# Nanobody variants against a DUF4258 domain-containing protein

The target is a bacterial DUF4258 domain-containing protein: MDIFEEILARFKSGEYAVSDHAIIEGRKDGIDPKTIKKLEYVAINGKIIEEYPERKRILIYSEIEEDNLPVHIVVDYSDLEEPVIVTSYVPDSKYWIKYQIRKK

Starting nanobody, numbered sequentially like the target: QVQLVESGGGVVQPGRSLRLSCAASGFTISNANVGWYRQAPGKQRELVARIKYSDGSTNYADSVKGRFTISRDNSKNTMYLQMNSLKPEDTAVYYCAASARLRSGGRLQHWGQGTQVTVSS

This is the structural model for those sequences.
Amino acid sequence: MDIFEEILARFKSGEYAVSDHAIIEGRKDGIDPKTIKKLEYVAINGKIIEEYPERKRILIYSEIEEDNLPVHIVVDYSDLEEPVIVTSYVPDSKYWIKYQIRKK
Amino acid sequence: QVQLVESGGGVVQPGRSLRLSCAASGFTISNANVGWYRQAPGKQRELVARIKYSDGSTNYADSVKGRFTISRDNSKNTMYLQMNSLKPEDTAVYYCAASARLRSGGRLQHWGQGTQVTVSS
Repeated sequence: MDIFEEILARFKSGEYAVSDHAIIEGRKDGIDPKTIKKLEYVAINGKIIEEYPERKRILIYSEIEEDNLPVHIVVDYSDLEEPVIVTSYVPDSKYWIKYQIRKK
Repeated sequence: QVQLVESGGGVVQPGRSLRLSCAASGFTISNANVGWYRQAPGKQRELVARIKYSDGSTNYADSVKGRFTISRDNSKNTMYLQMNSLKPEDTAVYYCAASARLRSGGRLQHWGQGTQVTVSS
């Protein structure tokens, strides 16, 4: 199983963690109520849009359809048996094309 | 409410040993995945060792296998990192981390403030 399929399986099975920072920052941007469930949704249904292998991190994008809300999460996979959502935010179109491609 | 406090860091000569401690409060470490990370100057933070709560299995970074041992004492709500045969490349800030179960599923990860380990003559 490749590394990203293992990460996805861990989220689907509930074998993951969320940092307090990810919850706080997500709520500030309007990823609420049910913040943790929304971040889990992004992890399971989203698309990997950037990879940072030297830090063992990935950036995942999804739209939360019920909110019409684009969401980014950063996942740390230093321990493949427990990936961690380390931050979350609503991407600013000032810095992102279609919320998926980083602007210069 | 939840706290992780590292201790036991210091300056030591190559080949010596140190034992790091991480005392937890506000949750029970026997119900958490626990681990040690380190960050050397100019480097990215890396996983050093972890204990999985479900089966007690351990994992180590290749660079520390055979030299470092992670353990826990559930009666003291404390985890440890025994660091033997220390090398200059082990110089880093060492952080403990613990991931406690959430009612909603998943775990909430907590971090300590870090303790410095310096290996030099």

All structures and binding outcomes here are computed, and none has been measured experimentally.

1. What happens with N33F, R50P and R107Q? The binder's N33 hydrogen-bonds to target E82, R50 forms salt bridges with target D79 and E81, and R107 pairs with target E15. Prediction: The modelled interaction gets much weaker, leaving no reliable pose. Lost polar contacts or a backbone strained by proline could be responsible. The starting nanobody remains the current lead.

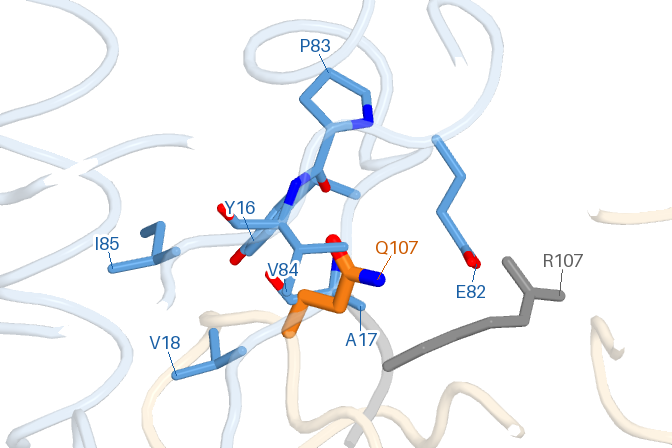
R107Q, overlaid on the earlier pose near target Y16, A17, V18 and E82, with the old side chain gray, the new one orange and target residues blue. Only one of the repeated predictions is pictured each time, with dashes for its possible hydrogen bonds; the description keeps to bonds found in a majority of the models.

2. How do K52Q, L108Y and Q109I fare? In CDR2, K52 pairs with target E81 but lies near the like-charged target R10. In CDR3, L108 rests against target D20, while Q109 touches target V84 and hydrogen-bonds backbone to backbone with V18. Prediction: Binding is predicted to weaken sharply, and the nanobody cannot be placed with confidence. The bulkier tyrosine or branched isoleucine may fit poorly, but their effects cannot be separated from K52Q.

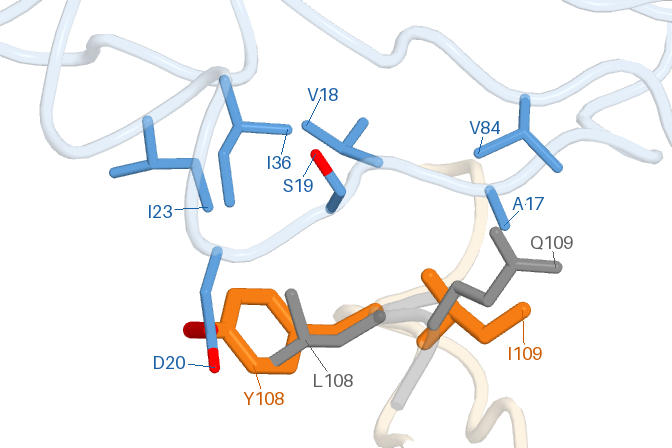
Q109I and L108Y beside target V18, S19, D20 and V84.

3. What does R107F do alone? Besides pairing with target E15, this CDR3 arginine lies against A17 and makes backbone hydrogen bonds to Y16 and V18 in a target strand. Prediction: Modelled binding is essentially unchanged, so the mutation is set aside. Phenylalanine keeps the backbone bonds and packs against target Y16 and A17, perhaps offsetting the lost salt bridge. Binder R50 also stops packing against target D79.

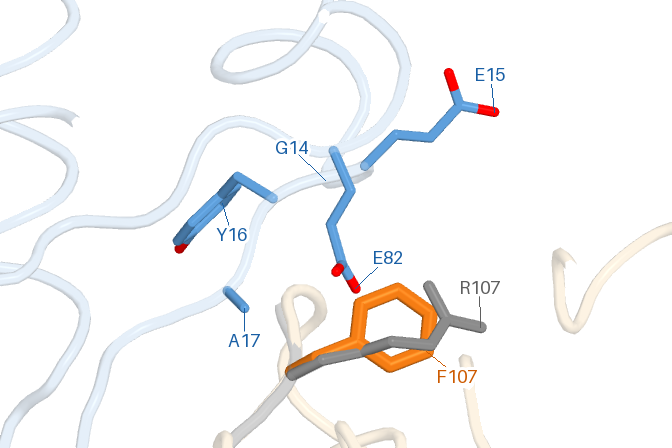
R107F with target E15, Y16, A17 and E82.

4. Does Y53S matter, at a CDR2 position with no lasting target contact? Prediction: It is predicted to strengthen binding, and this variant becomes the current lead. Serine makes no lasting contact either, so direct contacts do not explain the gain. In this model, binder R107 pairs with target E82 instead of E15.

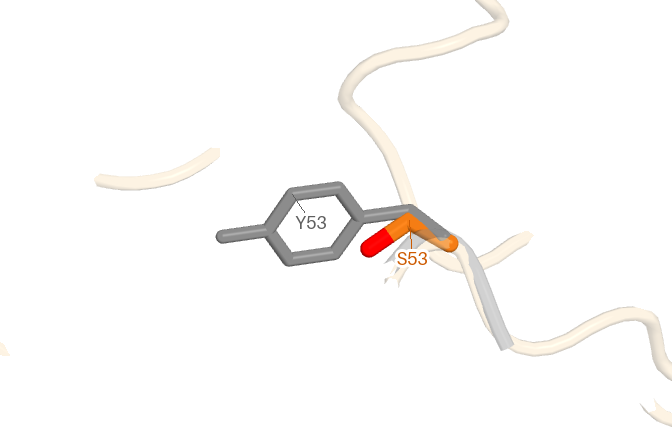
Y53S, with no target residue near enough to draw.

5. What follows from G105H, G106A and R107Y in CDR3? Both glycines graze target Y16, G106 also brushes target G14, and R107 pairs with target E82. Prediction: The modelled interaction gets weaker than the current lead's. H105 skims target G14 and E40, while A106 and Y107 pack against target Y16. The backbone bonds survive, but target E82 loses its salt bridge and its packing with binder N33, which may outweigh the added contact.

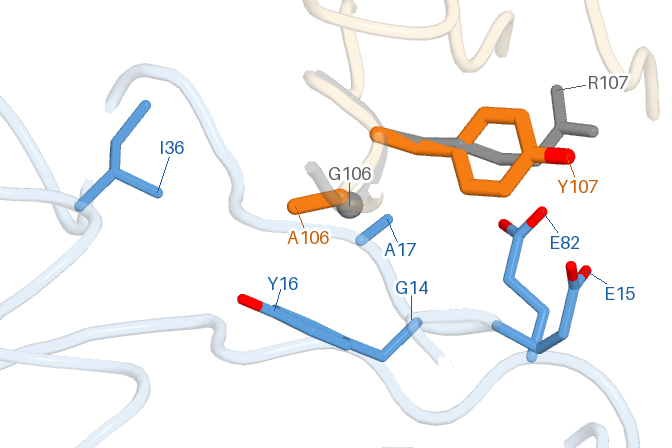
R107Y and G106A near target G14, Y16, A17 and E82.

6. Binder S99 hydrogen-bonds to target E82, so what does S99K do? Prediction: It is predicted to diminish binding greatly, and no dependable pose remains. Although a positive charge complements glutamate, lysine is probably too long for the space serine occupies.

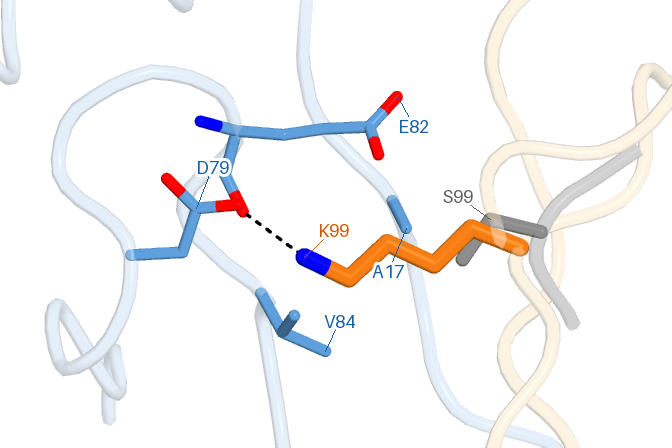
S99K among target A17, D79, E82 and V84.

7. How about R50H, G106W and L108W? R50 pairs with target D79 and E81, G106 grazes target G14 and Y16, and L108 now only brushes target V18, S19, D20 and I23. Prediction: The modelled interaction becomes far weaker, with no trustworthy placement. The tryptophans may crowd the target strand, though their effect is entangled with the change at position 50.

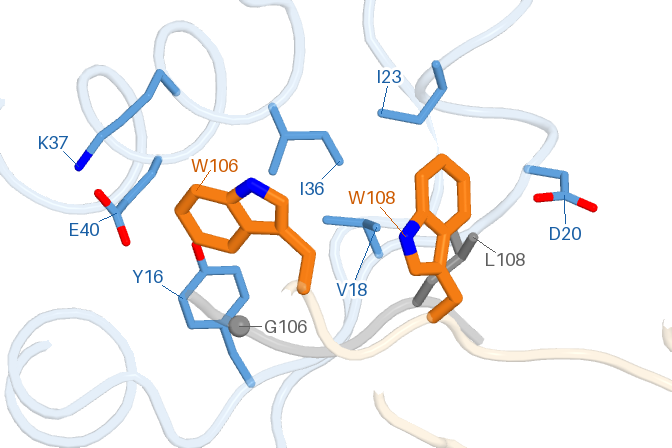
L108W and G106W with target Y16, V18, D20, I23 and I36.

8. What comes of I29G, which removes a CDR1 side chain that has no steady hold on the target? Prediction: Computed binding stays about level, and the current lead is retained. Glycine makes no steady contact either. A backbone hydrogen bond appears between binder S104 and target K37, without evident net benefit.

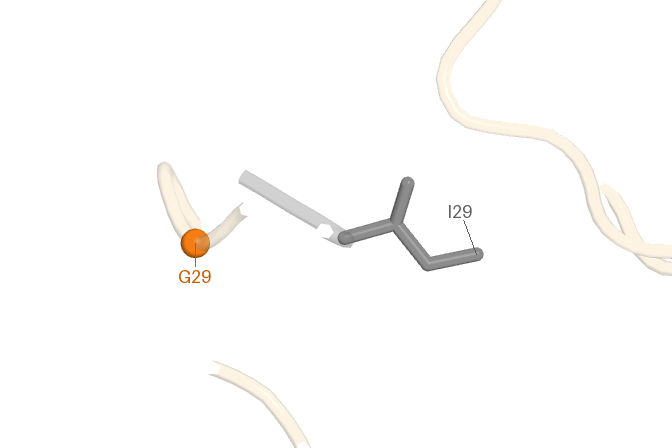
I29G, with the old binder overlaid on the new pose and no target residue close enough to show.

9. What if CDR3 takes G106M, R107E and Q109I? G106 lightly touches target G14 and Y16, while R107 and Q109 bond to the target strand's backbone and contact target E82 and V84, respectively. Prediction: This combination is predicted to weaken binding severely, and its pose is uncertain. Glutamate at 107 could be repelled by target E15 and E82, though the other mutations may contribute.

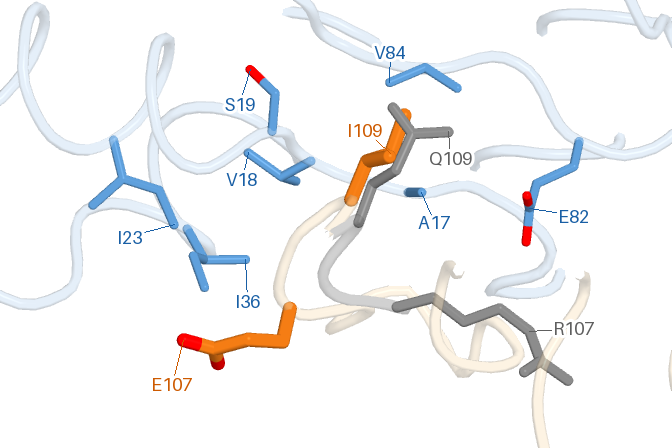
R107E and Q109I, overlaid on the earlier pose beside target A17, V18, E82 and V84.

10. Where do N33Q, R50S and L108I take the design? N33 in CDR1 hydrogen-bonds to target E82, R50 pairs with target D79 and E81, and L108 skims the target around D20. Prediction: Modelled binding falls steeply, and no convincing complex emerges. The longer glutamine might misplace the hydrogen bond to E82, but this variant cannot isolate that effect.

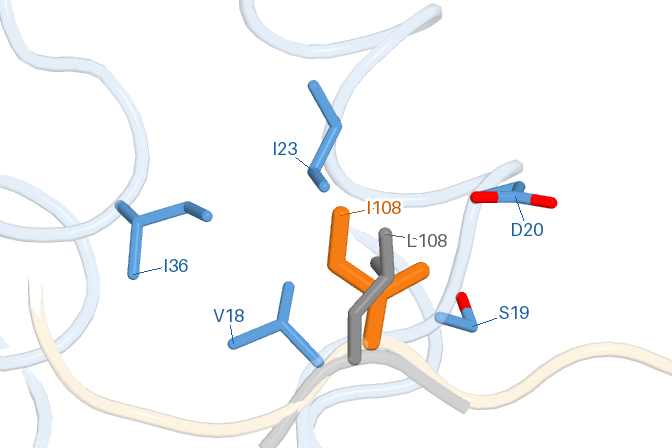
L108I next to target V18, S19, D20 and I23.

11. What is the effect of R50A, R101N and R107N? R50 and R107 form salt bridges to the target loop carrying D79, E81 and E82, whereas R101 in CDR3 has no regular partner. Prediction: The modelled interaction gets much weaker and lacks a reliable pose. Removing so much positive charge plausibly reduces attraction to this acidic surface.

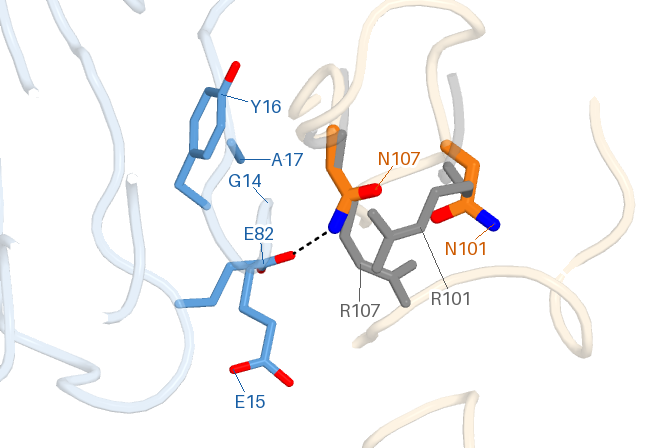
R107N and R101N near target E15, Y16, A17 and E82.

12. How does R107Y behave by itself, replacing the arginine that pairs with target E82? Prediction: It is predicted to diminish binding, so the current lead still carries only Y53S. Tyrosine keeps the backbone bonds and lies against target E15, Y16 and A17. That packing apparently does not make up for leaving E82 without a positive partner.

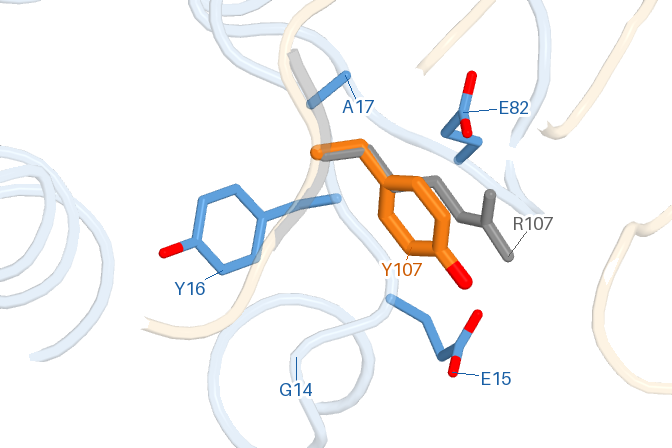
R107Y beside target E15, Y16, A17 and E82.

13. What do T28S, A100E and Q109R bring? T28 in CDR1 and A100 in CDR3 have no persistent target contacts, while Q109 bonds to the backbone of target V18 and touches V84. Prediction: Together they are predicted to boost binding, and all three enter the current lead. R109 preserves the glutamine's contacts and adds a salt bridge to target E82. This is the likeliest cause, since S28 and E100 gain no steady contacts, but it is not tested alone.

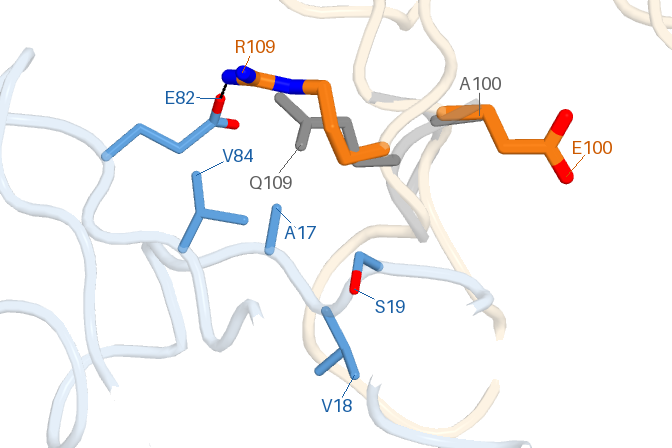
Q109R and A100E with target A17, V18, E82 and V84.

14. What about R107M, when binder R107 and R109 both pair with target E82? Prediction: The modelled interaction gets stronger, making this variant the current lead. Methionine retains the backbone bonds and packs against target E15, Y16, A17 and E82, while binder R101 gains a salt bridge to E15. With R109 supplying charge to E82, position 107 seems free to use a flexible, nonpolar side chain.

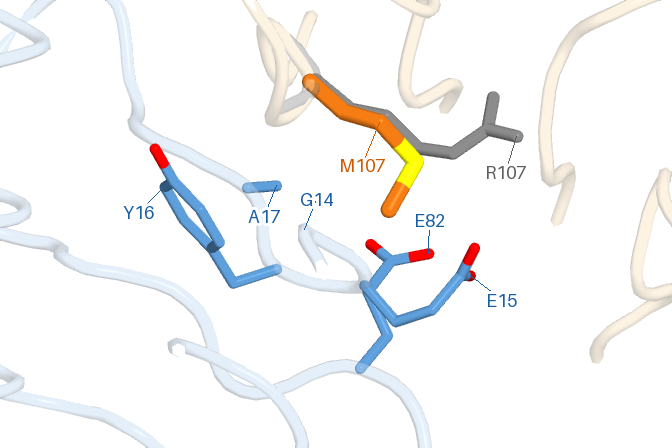
R107M among target E15, Y16, A17 and E82.

15. What does R50S do on its own, given the arginine's salt bridges to target D79 and E81? Prediction: Expected binding hardly changes, and the current lead keeps R50. Serine only grazes D79, but binder K52 switches from E81 to D79 and is no longer close to target R10. That rearrangement may compensate, and the outcome suggests that losing R50 need not explain the earlier steep declines.

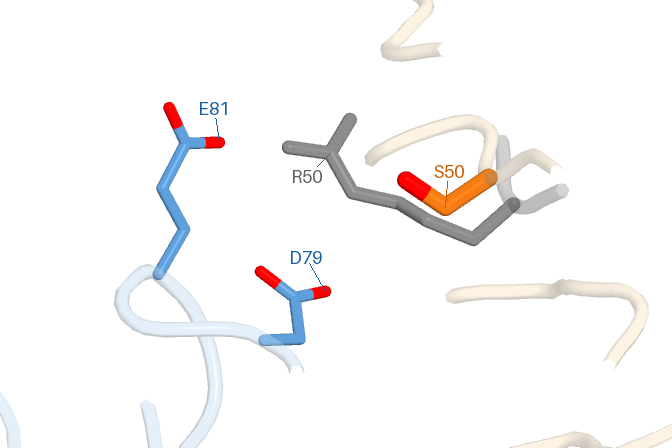
R50S beside target D79 and E81.

16. How does the design respond to I29V, M107R and R109Q? I29 has no steady contact, M107 lies against target E15, Y16, A17 and E82, and R109 pairs with E82. Prediction: These mutations are predicted to weaken binding greatly and are not kept. V29 finds no steady partner, the backbone bonds persist, and R107 takes over E82. Methionine's broader packing and the bridge from binder R101 to target E15 both disappear, which probably contributes to the loss.

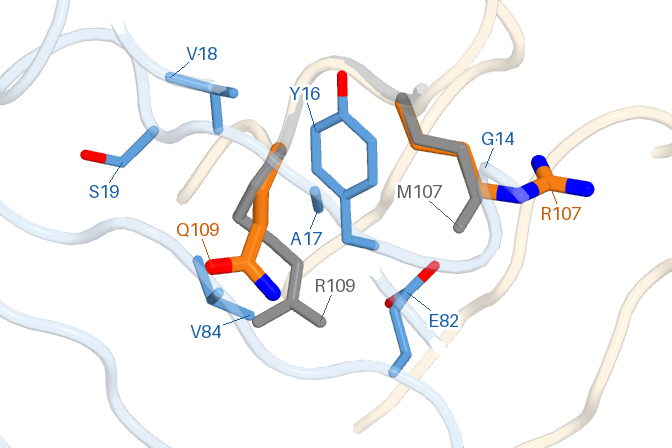
M107R and R109Q near target Y16, A17, V18, E82 and V84.

The best design carries T28S, Y53S, A100E, R107M and Q109R, and is predicted to bind far more strongly than the start, in a confidently modelled pose: QVQLVESGGGVVQPGRSLRLSCAASGFSISNANVGWYRQAPGKQRELVARIKSSDGSTNYADSVKGRFTISRDNSKNTMYLQMNSLKPEDTAVYYCAASERLRSGGMLRHWGQGTQVTVSS

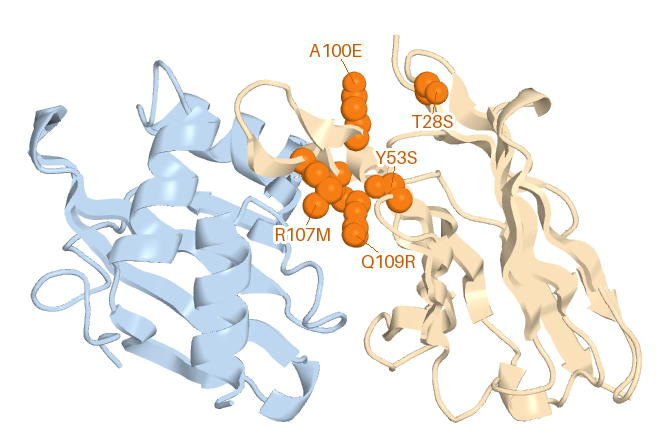
The whole final complex, with the target pale blue, the binder pale orange and side chains that differ from the start as orange spheres.

The predictions favor a binder whose CDR3 backbone, at positions 107 and 109, hydrogen-bonds to the target strand at Y16 and V18. The preferred side chains are arginine at 109, reaching target E82, and, alongside it, methionine at 107 for broad packing. Around them, the binder's small polar N33 and S99 hydrogen-bond to E82, R101 pairs with target E15, and R50 and K52 supply positive charge to the target loop at D79 and E81, although R50 can give way to serine. Framework Q44 rests against target R55, and L47 against target S78 and D79. Serine at binder position 53 is also favored, for reasons the contacts leave unclear.

The predictions disfavor lysine at 99, and aromatic residues at 107 bring no gain in the backgrounds tried. Tryptophans at 106 and 108, glutamate at 107, isoleucine at 109, larger residues at 33 and removal of several arginines at once also look best avoided, though that evidence comes only from combined mutations.